Student: How does a binder grip a surface where acidic side chains lie among greasy ones, when burying a charge costs it its water? The target is a DUF1934 family protein from Traorella, and the binder is a helical, 74-residue minibinder.

Target sequence: MKYKVLVKQKNLNTKEEDLLCNEILELERNVYDFHFSFEEKKPFNGKVEIKGNESNCTISRNAENKSTLNFVLKQKTKGQIESEYGMMEIDLYTRHYDQKKESIVLIYDVMHEEEVIESYRMSIKIKKVV

Starting binder: MRRRTRRERREARRSVRALKAAFRHRRRIRREARELYAAGELTPEEFAEIKREAGWLGGINMETVHRLLEEARR

A model of the two together, with the target as the first chain:
Amino acid sequence: MKYKVLVKQKNLNTKEEDLLCNEILELERNVYDFHFSFEEKKPFNGKVEIKGNESNCTISRNAENKSTLNFVLKQKTKGQIESEYGMMEIDLYTRHYDQKKESIVLIYDVMHEEEVIESYRMSIKIKKVV
Amino acid sequence: MRRRTRRERREARRSVRALKAAFRHRRRIRREARELYAAGELTPEEFAEIKREAGWLGGINMETVHRLLEEARR
């Protein structure tokens, strides 16, 4: 089924916002589950897959690096970033994960050794197209 | 008795500082590029390239991150 999908990510420390997707996509959406993929809008060049359910979300990105970020509401989880220089593991804490009819909002911290390094807000707006 | 040794605590503090430095560097690059672009001193193509190198998590230049982490160890 086709949807107009807008994906943005805001750095909560700097207030800078990146527009990652603004296009019409084939998206699988069940009451509790969603799954879609897109190529990032310029200047970014990654291929991104996002899937989730009522309480969990996984974001995979393939570009110069391969990354997989797992989010579980109010839990510390792991992110993996694989590059030509090796594997880097980061901790993630999901402060907020809210799924509504036409939007999904994810607020998370990037952490290391129990310290917050940087925080982000990702918003996904999804509008059905006939 | 102790859950971490003095050496382990020192290494943990160093890795936190290195990662924070890498993220600060990324923020600085993006800020400076934006300022130069607004001043007309970068082309749209140059601005796009800099944002790509200093992009979202998976877009961080890992060579820069590795170099910063190595420098922070000593």

Tutor: It has to balance charge pairing with packing. Helix 1 starts against the target's acidic strands, helix 2 beside target P43, and the following loop and helix 3 along more hydrophobic ground. All structures and binding changes here are computed, not measured. Each trial is compared with the template, the best design so far.

Student: What does K51M do in helix 2?

Tutor: Computed binding goes up, and this becomes the template. Lysine touches target P43, while methionine also reaches F44, plausibly because an uncharged chain suits those rings. Binder R34 gains a salt bridge to target D18.

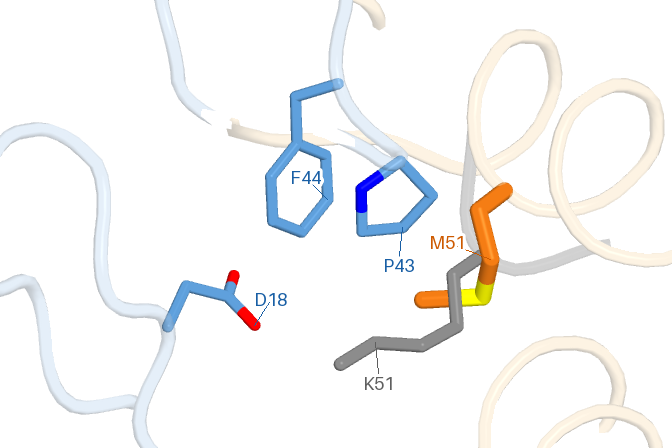
K51M near target D18, P43 and F44, with the old side chain gray, the new one orange and target residues blue. In every panel, a dashed line is a polar contact in that particular model; the text counts only contacts that most of the models share.

Student: And V16N, K20I and R26T in helix 1?

Tutor: That is a poorer predicted binder. N16 hydrogen-bonds to target E115, but apparently cannot make up for losing the salt bridges from binder K20 and R26 to target E115 and E118.

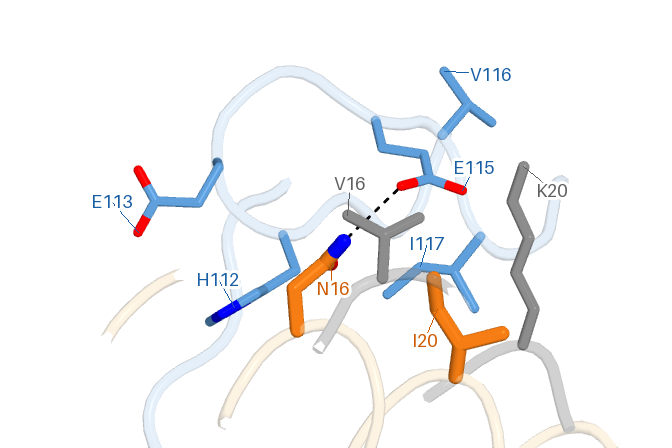
V16N and K20I beside target H112, E115 and I117.

Student: What about S15Q, R34Q and I60V?

Tutor: They come out behind in the prediction. Q15 keeps the hydrogen bond to target H112, but Q34 gives up salt bridges to target E16 and D18, and loop residue 60 loses its backbone hydrogen bond to target N65. Either loss could matter.

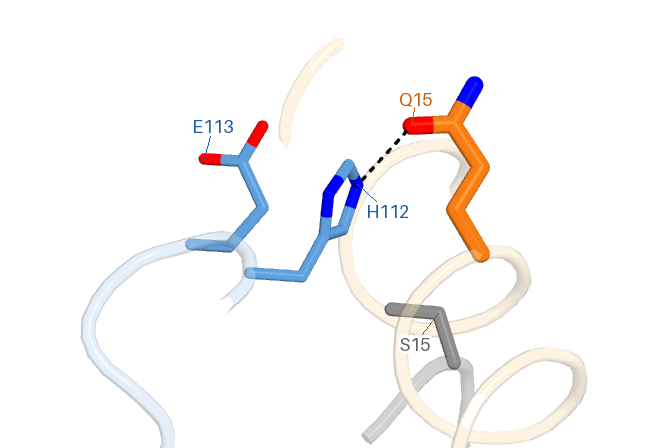
S15Q with target H112 and E113.

Student: How does A12S fare alone?

Tutor: Computed binding goes down. Serine keeps alanine's contact with target E113 and adds a hydrogen bond, so the contacts don't explain it. Serine's weaker preference for helices might.

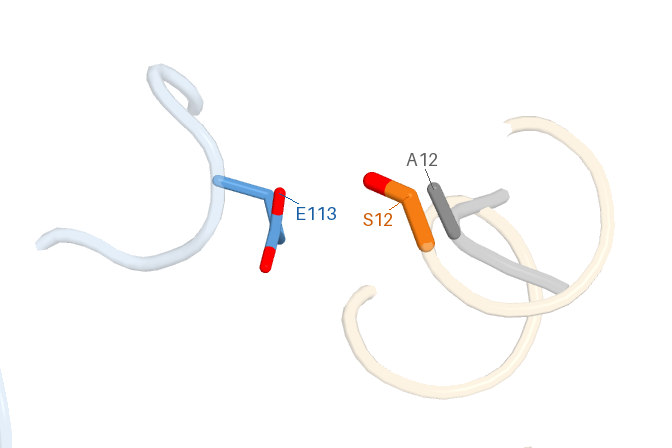
A12S next to target E113.

Student: What of R27T, with L57Q and G58W in the loop?

Tutor: Predicted binding is about level, so the template stays. Q57 leaves target V110 and hydrogen-bonds to D18, while W58 nestles against target L20, I59, L69 and M122. Losing binder R27's salt bridge to target E118 may offset those gains.

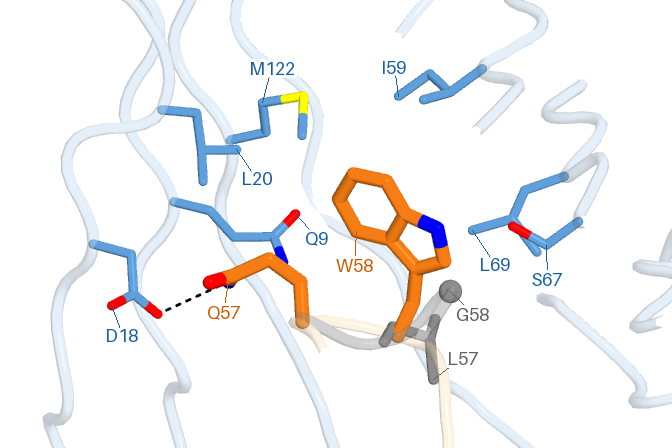
L57Q and G58W among target D18, L20, I59, L69 and M122.

Student: And K20L, R26H and R30D?

Tutor: Computed binding drops sharply, and the binder cannot be placed reliably. The original side chains pair with target E115, E118, E16 and D18, so lost attraction is a likely cause, perhaps worsened by aspartate facing acids.

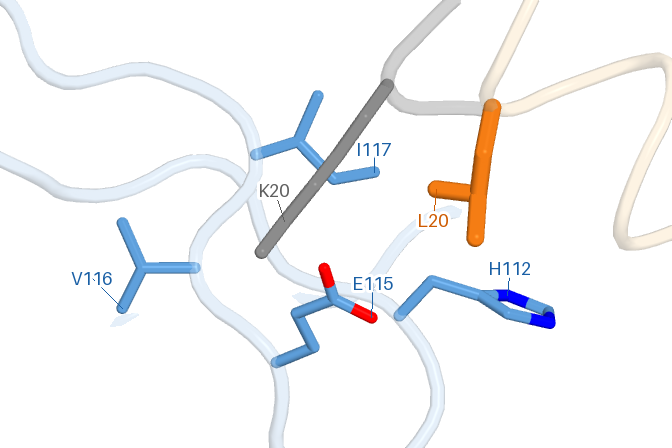
K20L near target E115 and I117.

Student: What happens with A12D, R27P and M51I?

Tutor: This is a far poorer predicted binder, with no trustworthy pose. Aspartate may repel target E113, while proline removes the arginine that pairs with target E118 and could break helix 1. The isoleucine's share is unknown.

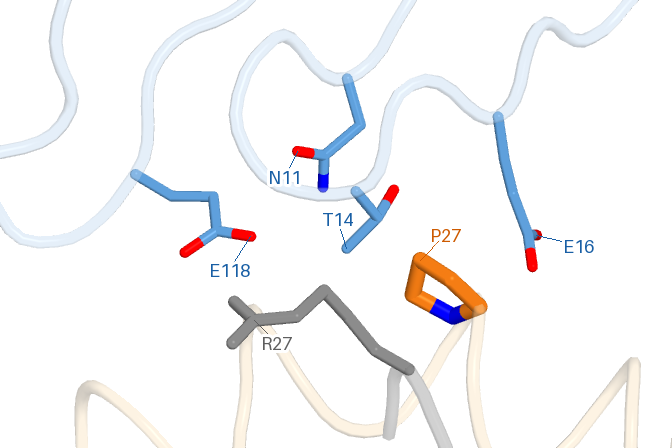
R27P near target T14, E16 and E118.

Student: How about K20E, R30V and A48G?

Tutor: They are predicted to destabilize the complex greatly, leaving its arrangement uncertain. Binder A48 only grazes target P43, so the likelier causes are reversing the charge facing target E115 and removing the one facing E16 and D18.

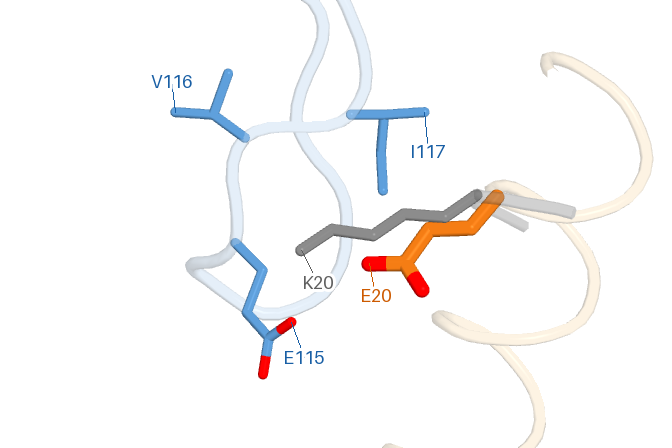
K20E beside target E115, V116 and I117.

Student: What do I50R, L57P and M62F do?

Tutor: Computed binding rises greatly, and all three enter the template. The binder shifts, with P57 meeting target L20 and R61 where leucine met V110. In helix 3, F62 retains target I81 and trades S83 and M88 for L69, I90 and V110. Binder W56 gains target D18, E40 and F44, while R50 has no lasting contact. Better hydrophobic fit and a stiffer loop are plausible, but no mutation is isolated.

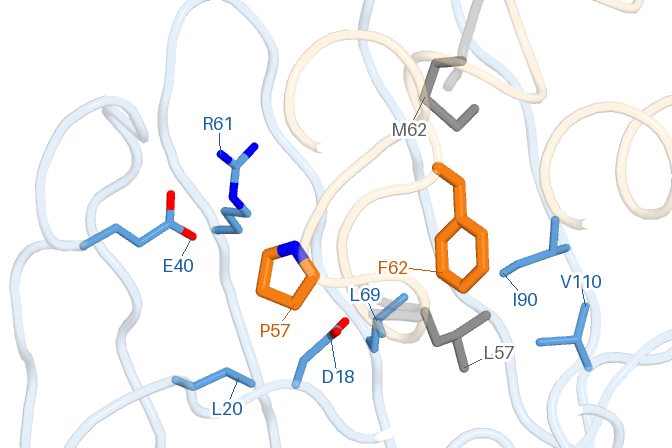
L57P and M62F near target L20, R61, L69, I90 and V110, with the old binder laid onto the new pose.

Student: And R26G, W56Y and E70A?

Tutor: They fall far behind in the prediction. Glycine loses arginine's bonds to target E118 and Y120, and alanine leaves target Y85. Tyrosine merely brushes target R61, whereas the larger tryptophan lies against D18, L20, E40 and F44.

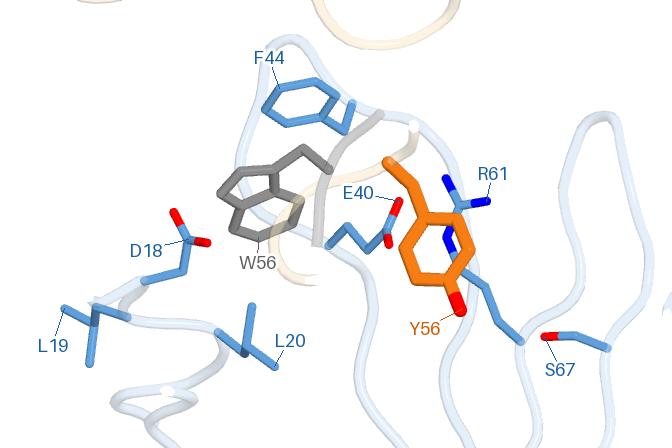
W56Y among target D18, L20, E40, F44 and R61.

Student: What about R24A, W56Y and V65A?

Tutor: Computed binding falls steeply. Binder positions 24 and 65 have no persistent contact before or after, but the pose moves, Y56 comes away from the target, and binder G58 loses its backbone hydrogen bond to target D18.

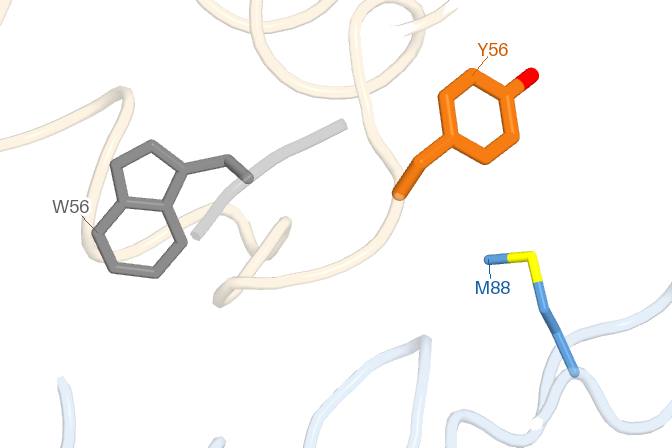
W56Y and target M88, with the old binder laid onto the new pose.

Student: And W56Y, V65A and E70A together?

Tutor: They make a much poorer predicted binder. Y56 now rests on target E40 and R61, but lacks tryptophan's hydrogen bond to D18. A70 loses target Y85, and binder R26's salt bridge to target E118 disappears.

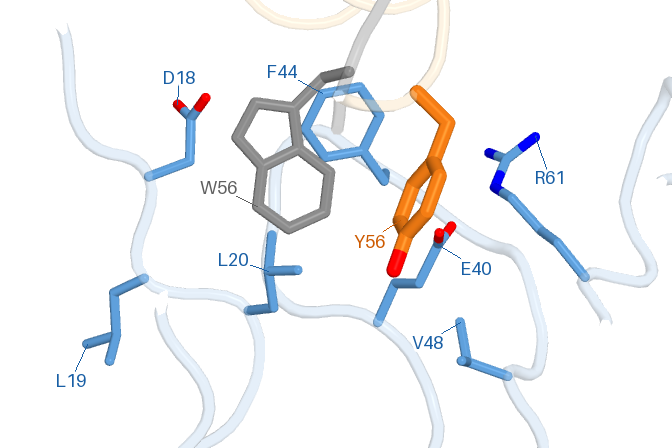
W56Y near target D18, E40, F44 and R61.

Student: How do R26Y, R31N and E70W fare?

Tutor: They are predicted to destabilize the complex strongly. N31 gains a hydrogen bond to target E16 and W70 keeps target Y85. However, binder positions 26 and 34 lose salt bridges to target E118 and E16, which may count for more.

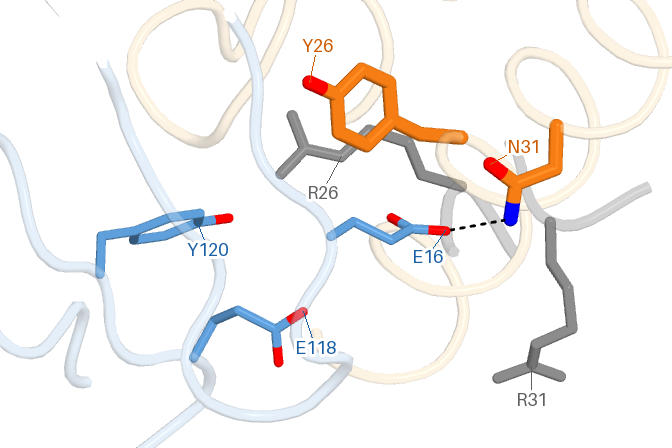
R26Y and R31N with target E16, E118 and Y120.

Student: What of K20L, M51E and H66Y?

Tutor: Computed binding goes far down. L20 still touches target I117 but cannot pair with E115. Y66 keeps target Y85 and M88 without histidine's hydrogen bond to S83, and E51, like methionine here, only skims target F44. Binder R26's bonds also go, so lost polar pairing may be responsible.

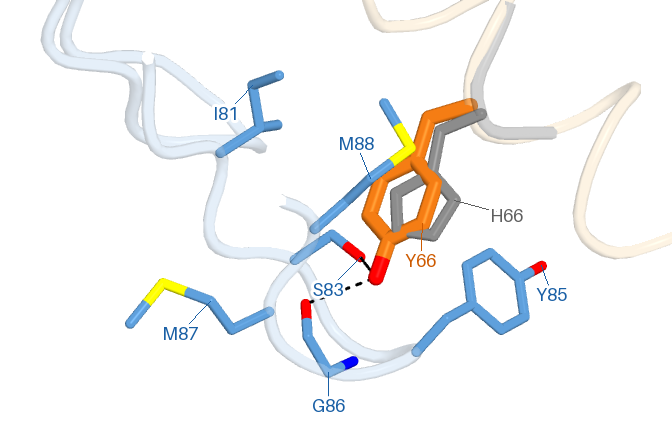
H66Y beside target S83, Y85, G86 and M88.

Student: What happens with R26G, W56Y and V65A?

Tutor: They come out ahead in the prediction and join the template. G26 forfeits the bonds to target E118 and Y120, and A65 hardly reaches target M88. Y56 keeps target F44 and makes a backbone hydrogen bond with R61, while binder P44 and F47 settle onto target P43 and F44. That packing may compensate. Yet each mutation also appears in far poorer predicted binders, and the contacts don't fully explain why this combination differs.

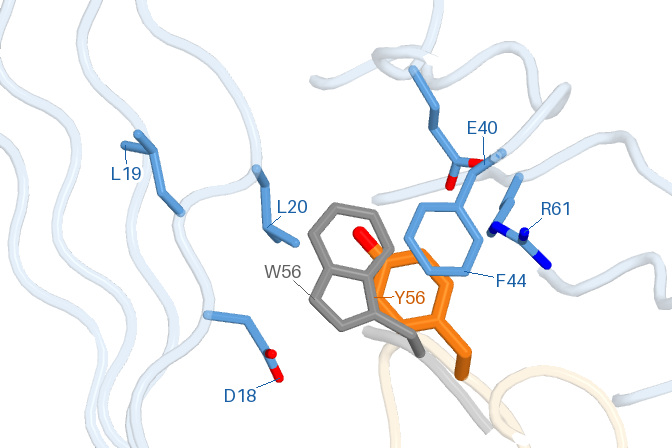
W56Y with target D18, L20, F44 and R61.

Student: What does V16M do alone?

Tutor: It lowers computed binding. Methionine keeps target H112 and E115 but exchanges E113 for I117, which binder K20 stops touching. The longer chain may crowd its helix neighbour.

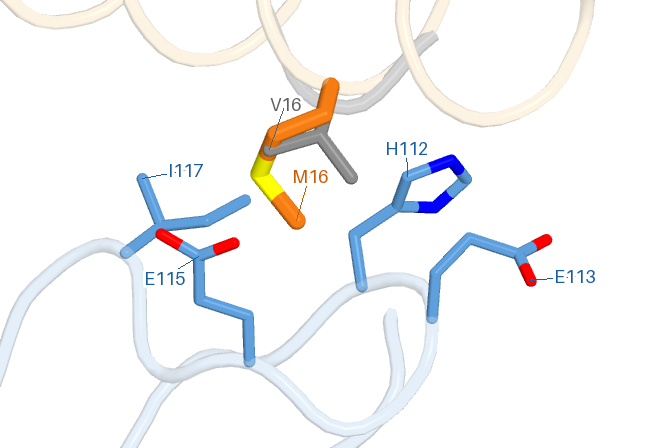
V16M among target H112, E113, E115 and I117.

Student: And E45N in helix 2?

Tutor: It lands far behind in the prediction. Glutamate only grazes target P43 and asparagine has no stable contact, so the effect looks indirect. Binder P44 loses target P43, and binder F47 and A48 lose target F44, suggesting that the helix sits differently despite new contacts with P43.

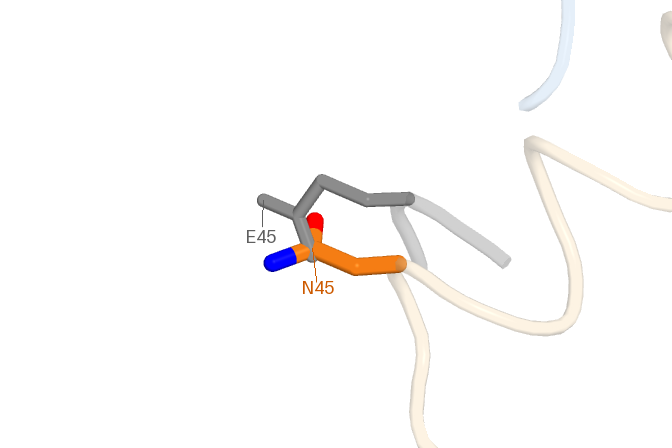
E45N, with no target residue close enough to draw.

Student: How about R52E, Y56K and H66P?

Tutor: Computed binding is much weaker. E52 puts an acid near target E64, where arginine lay, and K56 puts a positive charge near target R61, so both probably meet repulsion. P66 loses histidine's hydrogen bond to the backbone of target Y85 and may distort helix 3.

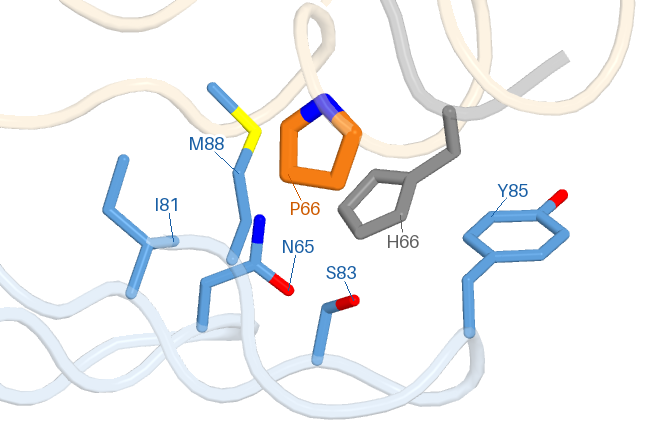
H66P near target S83, Y85 and M88, with the old binder laid onto the new pose.

Student: Which design is best overall?

Tutor: The one carrying R26G, I50R, K51M, W56Y, L57P, M62F and V65A. It is a far better predicted binder than the start, with a confidently modelled interface.

Its sequence: MRRRTRRERREARRSVRALKAAFRHGRRIRREARELYAAGELTPEEFAERMREAGYPGGINFETAHRLLEEARR

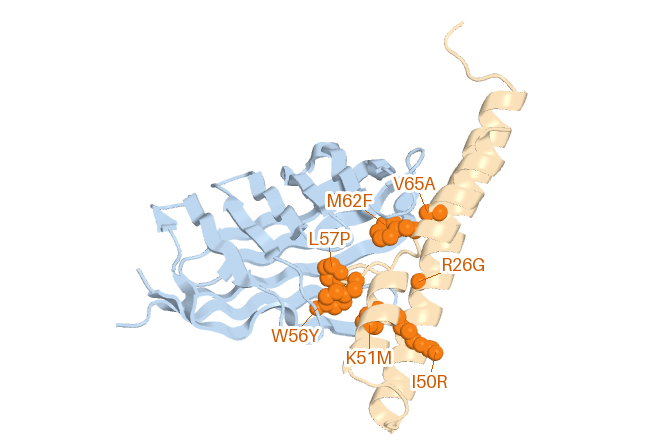
The final complex, with the target pale blue, the binder pale orange and side chains that differ from the start as orange spheres.

Student: So what does this target want from a binder?

Tutor: The predictions favor positive side chains facing its acids: binder R4 at target E113, K20 at E115, R27 at E118, and R30 and R34 at E16 and D18. Binder R26 is dispensable in one combination. Nearby, compact nonpolar A12 and V16 are preferred to serine and methionine respectively.

They also favor nonpolar packing from binder P44, F47, A48 and M51 around target P43 and F44, with binder E45 retained. The binder's loop carries aromatic Y56 and rigid P57 beside target R61. In helix 3, F62 covers target I81 and M88, and H66 hydrogen-bonds to the backbone of target Y85.

They argue against stripping several salt bridges from helix 1, facing like charges, or putting proline within a helix. Most of these mutations come in groups, though, so each is best judged in the company it keeps.